Mutating a minibinder against the MADS domain protein GGM2

The starting design was a 75-residue minibinder with two helices and three strands, and it had no well-defined position on its target, the putative MADS domain transcription factor GGM2 from Gnetidae. All structures and changes in binding described here were computed, not measured.

Target sequence: MGRGKIEMKKIENTNNRQVTFSKRRNGLMKKAQELAVLCDAEVGLIIFSSTGKLFQYCNTSMSQVLEKYHKSPGVDHWDIELQIMGQELIKERRENEKLRSKLRYMMGEDIGELKIAQLEKLEHDLESALRLVRRKKDHAWDYQRTILLKKVKLQYALHEQMSRQLPMEVLAKAEEEARQILASTAEEEARQNMTFSFLPNASTQYARIA

Starting binder sequence: RRRRSRTFREELEALLELAIANFNLDEEADQVFLFVFDPNGGPYVFSLELDDDGKARVSASNNFEFLLEALSFFR

Predicted structure:
Amino acid sequence: MGRGKIEMKKIENTNNRQVTFSKRRNGLMKKAQELAVLCDAEVGLIIFSSTGKLFQYCNTSMSQVLEKYHKSPGVDHWDIELQIMGQELIKERRENEKLRSKLRYMMGEDIGELKIAQLEKLEHDLESALRLVRRKKDHAWDYQRTILLKKVKLQYALHEQMSRQLPMEVLAKAEEEARQILASTAEEEARQNMTFSFLPNASTQYARIA
Amino acid sequence: RRRRSRTFREELEALLELAIANFNLDEEADQVFLFVFDPNGGPYVFSLELDDDGKARVSASNNFEFLLEALSFFR
């Protein structure tokens, strides 16, 4: 059996995928309509997207097409389809078991059954995956550390600025308030409350290191 | 309205090739089901699925699972 080569081209971003999918879907529906007209056929087309959306076309009624299929003199269709479904189910169960076994091996389960070559491949795969996880974890940790260091640096800068400015501001305000008095204390407290809102909750960050 | 020289089989194959090409371009694997009743035969039911090599292909002998899904969705 001959088979044509199919070139796959992955669409790199989501916006291009969505627009291209809509155009391709509409092209499929148009072609189905052409088949129905040119060949005097009843055509039903159901497209199920990976996002769970349903699109359909039918030149008559989808219910009638599905009922006609269900009632067709295809008793042999049902028997053949049951046989094919049985084979597909067996194939799917075997594939599922292969995937489950691979998952168990990656979790360190049932590895006593593996030969040395399989153990070496598994070790290599796990080391590669671990390196990727560690790199991502280190990057995320470094980002959090950078944010914390910026907040600490800001706090030190504010503290140093207040230490330098307070003697001079205090002297100037003390002289002016010696003449006036009253109003100053409540506003100083409000200013300090804004400063304390910059710090994150440190206990949450330490809890996430495990 | 002008008849083309293409037969039902040729038009059906063109539709299936277009569906295969579109399915291969979108790795978020869509399910495509096509019901066709021609005047002299049918029904024909096709579905697209990925083979073991990750390429889309059309199955002309559709499984019972496809029928149940389609019936339950419209019933």

Variant 1. The binder received L18M in its first helix and A29D and F35M in its first strand. With the starting placement uncertain, the old residues had no assignable partners. Predicted binding stayed about the same. The variant also lacked a reliable placement, and its mutations were dropped.

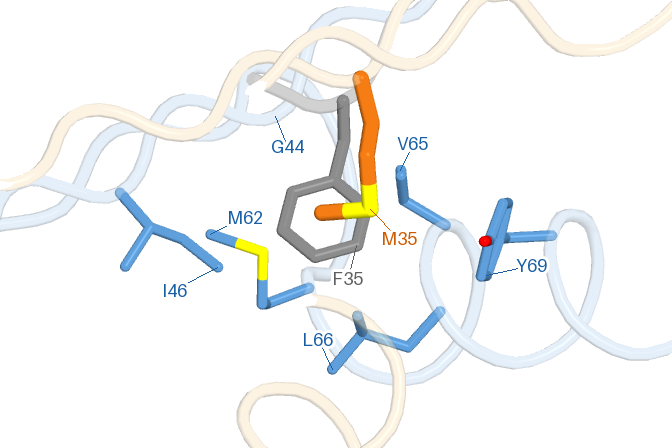
F35M near target I46, V65 and Y69, with the old binder laid onto the new pose, the old side chain gray, the new one orange and target residues blue. Only one of the repeated predictions is pictured each time, with dashes for its possible hydrogen bonds; the text counts only contacts that most of the models share.

Variant 2. E69W changed the binder's second helix, and L71M and F74S the loop after it, all at positions without known contacts. The variant was expected to bind about as well as the start. No definite interface emerged, and the starting design stayed.

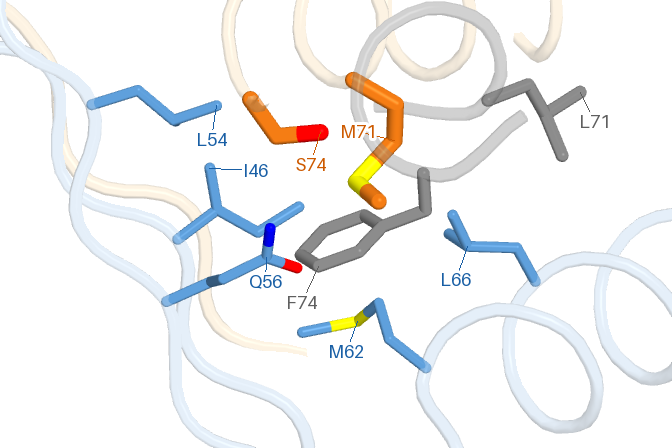
F74S and L71M near target L54, M62 and L66, with the old binder overlaid on the new pose.

Variant 3. E11Q removed a charge from the binder's first helix, and L67A shortened a side chain in the second. Neither old residue had an established partner. Expected binding was essentially unchanged. The placement remained uncertain, and neither mutation was kept.

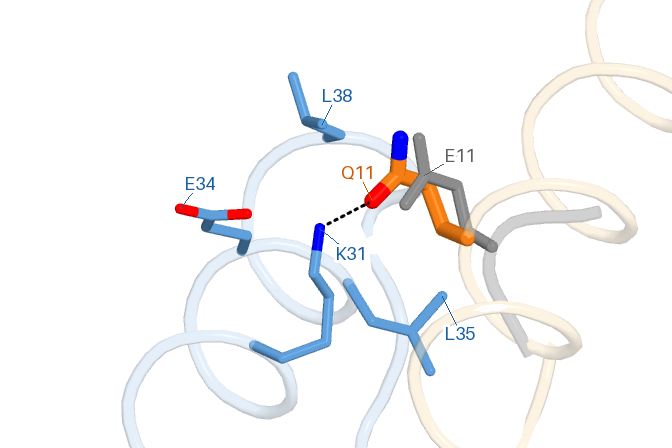
E11Q near target K31, E34, L35 and L38, with the old binder overlaid on the new pose.

Variant 4. L15V, D26T and L34M altered the binder's first helix, the following loop and the first strand, again where contacts were unknown. The result was predicted to be neither a stronger nor a weaker binder. It did not settle on the target and was set aside.

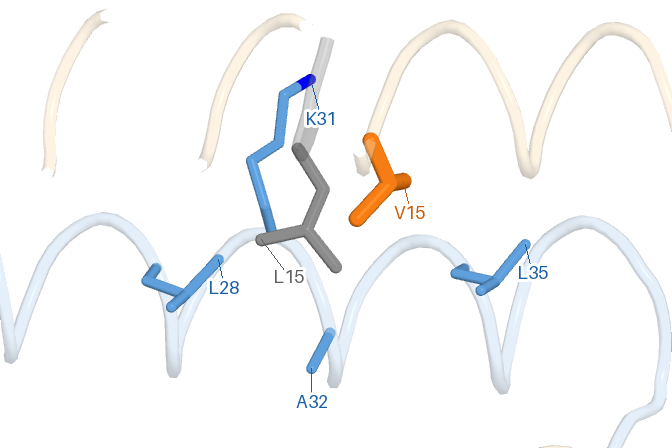
L15V with target L28, K31, A32 and L35.

Variant 5. F35E put an acid in place of an aromatic ring on the binder's first strand, and N62R added a positive charge to a loop. Neither original residue had a defined partner. This variant was expected to be a weaker binder and was discarded. It had no dependable contacts to explain the loss.

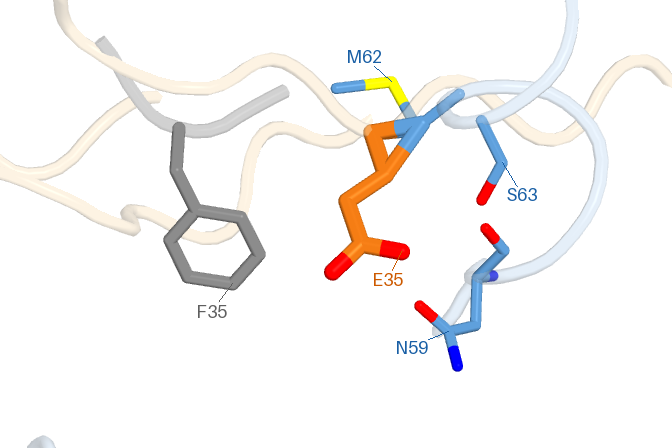
F35E near target N59, M62 and S63, with the old binder overlaid on the new pose.

Variant 6. F33M in the binder's first strand came with the loop charge reversal D52K, at positions whose contacts were undetermined. Predicted binding hardly moved. The way the chains met was still unclear, and the start remained the best design so far.

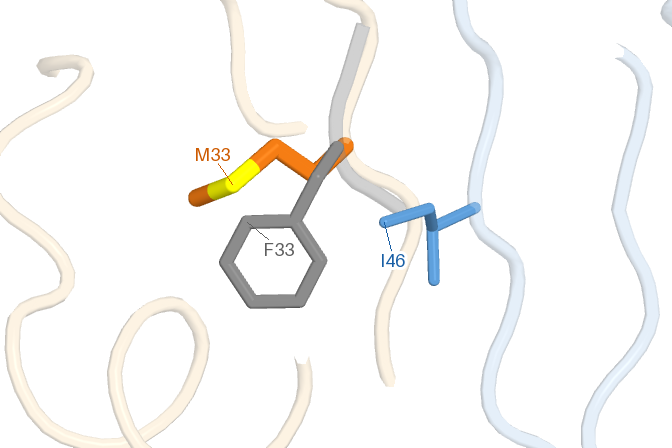
F33M with target I46.

Variant 7. D30K reversed a charge in the binder's first strand, and V45F enlarged a hydrophobic side chain in the second. Neither old residue could be placed against the target. The variant was expected to be a far stronger binder and became the best design so far. It had a definite pose, with binder K30 hydrogen bonded backbone to backbone with target F48, and binder F45 resting against target Y69, S72 and V75. Strand pairing and aromatic packing may together have anchored it, though neither mutation was tested alone.

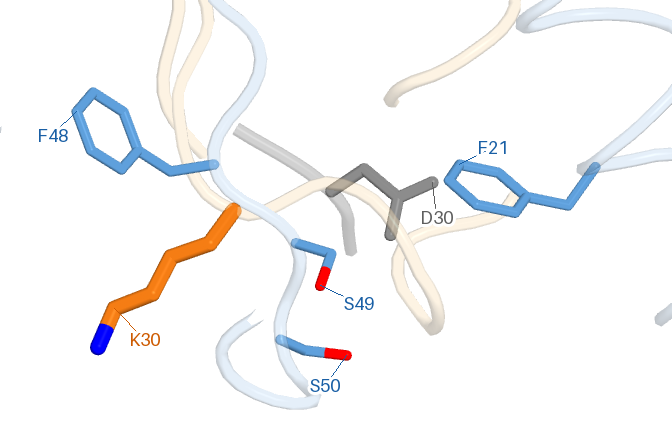
D30K with target F21, F48, S49 and S50.

Variant 8. N22D and S61N were combined with the reversion F45V. Binder N22 had lain against target R24 and hydrogen bonded to its backbone, binder F45 had touched target Y69, S72 and V75, and binder S61 had grazed target Y69, D76 and W78. A far weaker binder was predicted, and the mutations were dropped. In a shifted pose, binder V45 reached only target Y69, binder D22 bonded to target R24 through its own backbone, and binder N61 had no lasting contact. Losing the ring probably mattered, but the acid at position 22 may also have contributed.

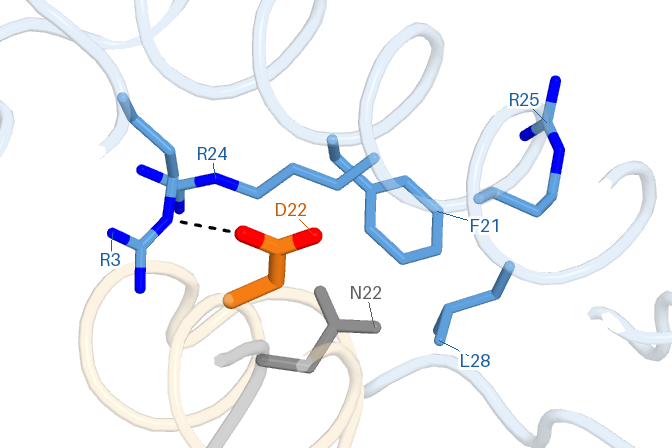
N22D with target F21, R24, R25 and L28.

Variant 9. N22E alone replaced the first-helix asparagine that bonded to the backbone of target R24. Expected binding weakened, so the asparagine stayed. Binder E22 formed a salt bridge with target R24, but the bond to the backbone disappeared, and as the pose moved, binder F45 lost target S72. The asparagine amide can donate a hydrogen bond to a backbone carbonyl, whereas a carboxylate cannot, which may explain why both variants with an acid here fared poorly.

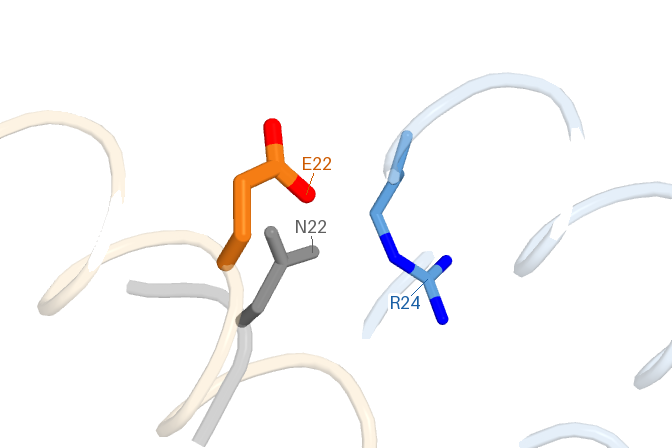
N22E beside target R24, with the old binder overlaid on the new pose.

Variant 10. E28G removed a side chain from the loop before the binder's first strand. The glutamate had leaned on target F21 and shared a backbone hydrogen bond with target S50. The variant was expected to be a stronger binder and was carried forward. Glycine kept that bond, and the pose adjusted so that binder N22 and L25 met target F21. Binder N22 also bonded to the backbone of target R25, while binder E11 left target C39. A smaller, more flexible residue plausibly let the loop fit better.

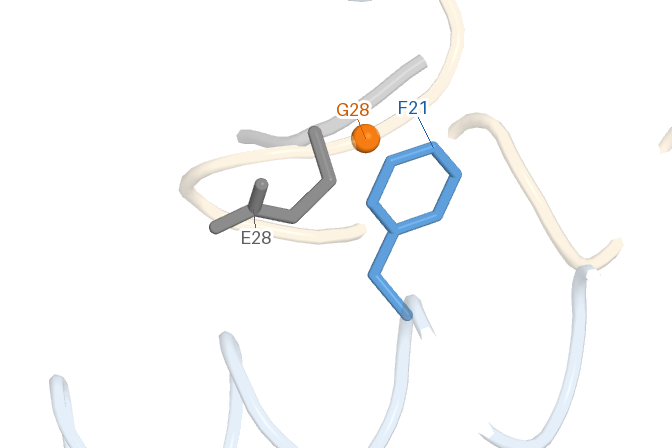
E28G beside target F21, with the old binder overlaid on the new pose.

Variant 11. F35W enlarged a first-strand residue that paired its backbone with target G44 and nestled among target G44, I46, V65, L66 and Y69. The prediction was for a weaker binder, and phenylalanine was retained. Tryptophan preserved the backbone bond but traded target L66 and Y69 for L45, C58 and M62. The binder shifted, separating its F37 from target E42 and its F45 from target S72. The bulkier ring seemed to fit only at the expense of neighboring contacts.

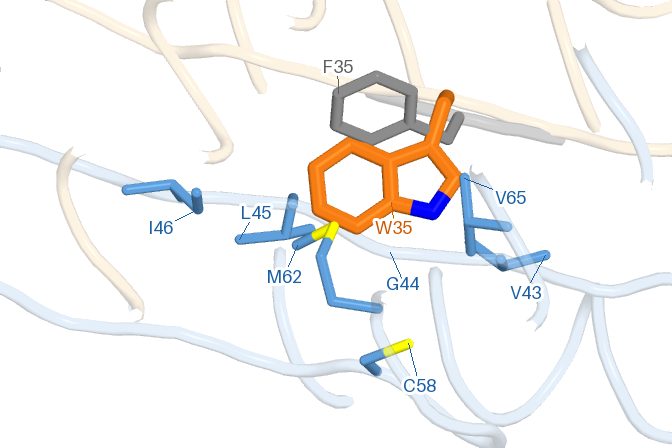
F35W among target G44, L45, I46, C58, M62 and V65, with the old binder overlaid on the new pose.

Variant 12. Q31R, S47D and S59R changed one residue in each binder strand. The glutamine had touched target F48 and paired with its backbone, while neither serine had a consistent partner. Expected to be a stronger binder, this variant became the best design so far. Binder R31 kept both interactions and also reached target Q83, and binder D47 and R59 both lay against target W78. The adjusted pose added hydrogen bonds from binder R4 to target C39 and from binder N24 and L25 to target S50, although binder N22 and L25 left target F21. Wider coverage around target W78 and Q83 probably helped, but no single mutation could be credited.

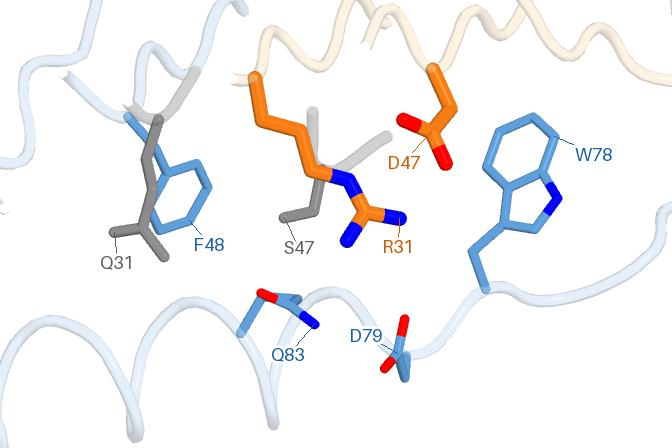
Q31R and S47D with target F48, W78, D79 and Q83.

Variant 13. L12W and A21K in the binder's first helix and G54A in its third strand enlarged residues that had only brushed target L35, R24 and E12, respectively. Predicted binding fell sharply, and none was kept. Binder W12 still only skimmed target L35, binder K21 met target M8, and binder A54 had no stable contact. The pose changed, breaking hydrogen bonds from binder R4, N22 and N24. The added bulk may have displaced the binder in a way that new packing elsewhere could not repay.

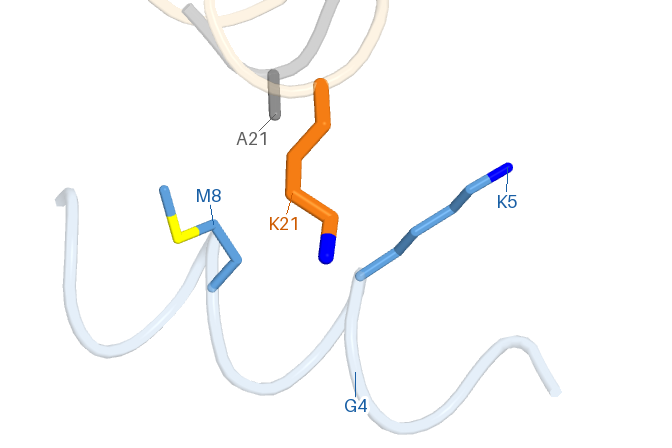
A21K near target G4, K5 and M8, with the old binder overlaid on the new pose.

Variant 14. F37W and F46V changed the binder's first and second strands. Binder F37 had paired with the backbone of target E42 and contacted target E42, V65 and K68, while binder F46 had lightly touched target W78. The variant was expected to be a weaker binder and was dropped. Binder W37 held the backbone bond but packed only against target K68, and binder V46 found no regular partner. In the altered pose, binder N24 and L25 lost their bonds to target S50, and binder F33 left target F48. Either a poorly fitting tryptophan or reduced support from position 46 could have been responsible.

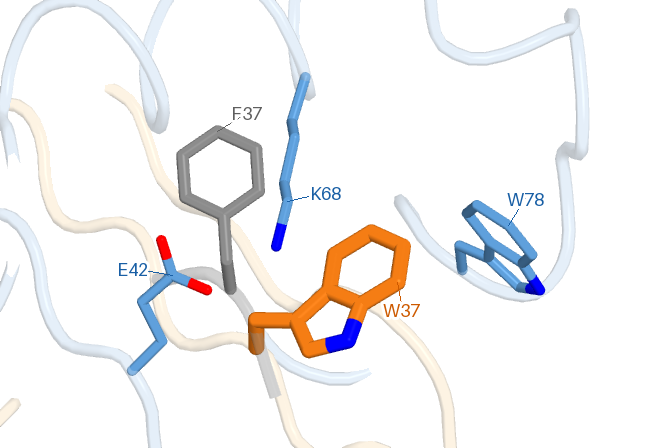
F37W with target E42, K68 and W78, with the old binder overlaid on the new pose.

Variant 15. L18I changed a binder helix residue touching target L28 and K31. F33S changed a binder strand residue that paired with the backbone of target I46 and covered target I46, F48 and I80. Weaker binding was predicted, so the best design so far stood. Binder I18 kept the same partners, whereas binder S33 kept only its backbone bond, and the bonds from binder N24 and L25 to target S50 were lost. Uncovering the hydrophobic patch was the likelier cause, although the two mutations were not separated.

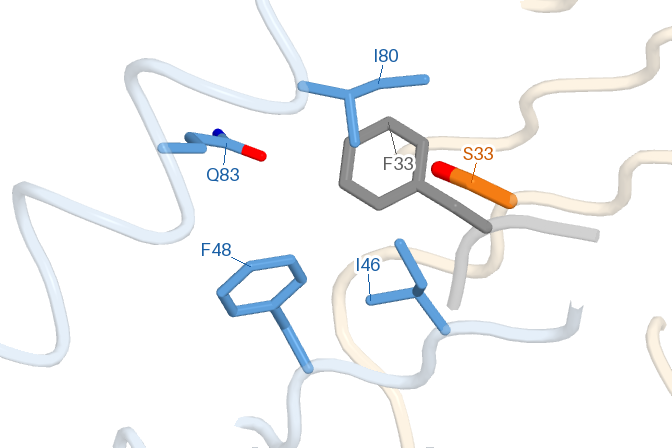
F33S with target I46, F48, I80 and Q83.

The best design overall was variant 12, carrying E28G, D30K, Q31R, V45F, S47D and S59R. It had a confidently modelled interface and was expected to be a far stronger binder than the start.

Final binder sequence: RRRRSRTFREELEALLELAIANFNLDEGAKRVFLFVFDPNGGPYFFDLELDDDGKARVRASNNFEFLLEALSFFR

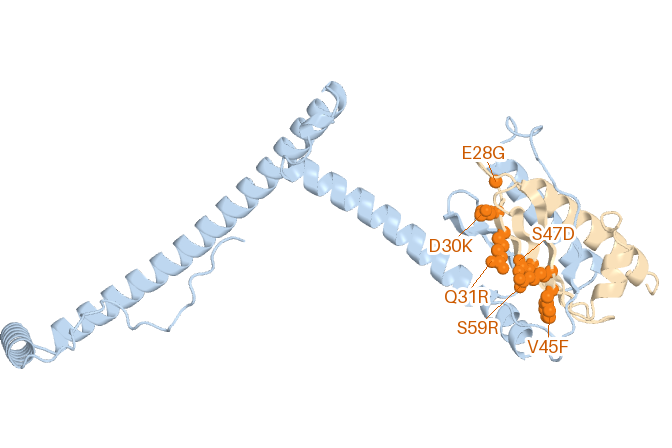
The final complex, with the target pale blue, the binder pale orange and side chains that differ from the start as orange spheres.

Against this target, the predictions favored a binder strand, positions 30 to 37, that paired its backbone with target E42, G44, I46 and F48. Phenylalanines at binder positions 33, 35 and 37 covered the adjoining surface, and another at 45 reached target Y69, S72, V75 and W78. Hydrophobic F8, L15 and L18 on the binder's first helix lined the target helix from L28 to C39. The predictions also favored a neutral amide at binder position 22 and glycine at 28. Binder K30 with F45, and R31 with D47 and R59, were supported as groups, the latter placing longer, charged side chains by target W78 and Q83. The clearest changes to avoid in the binder were glutamate at 22 and tryptophan at 35. Combined mutations also argued against small residues at 33 or 45, tryptophan at 37, and extra bulk at the marginal positions 12, 21 and 54.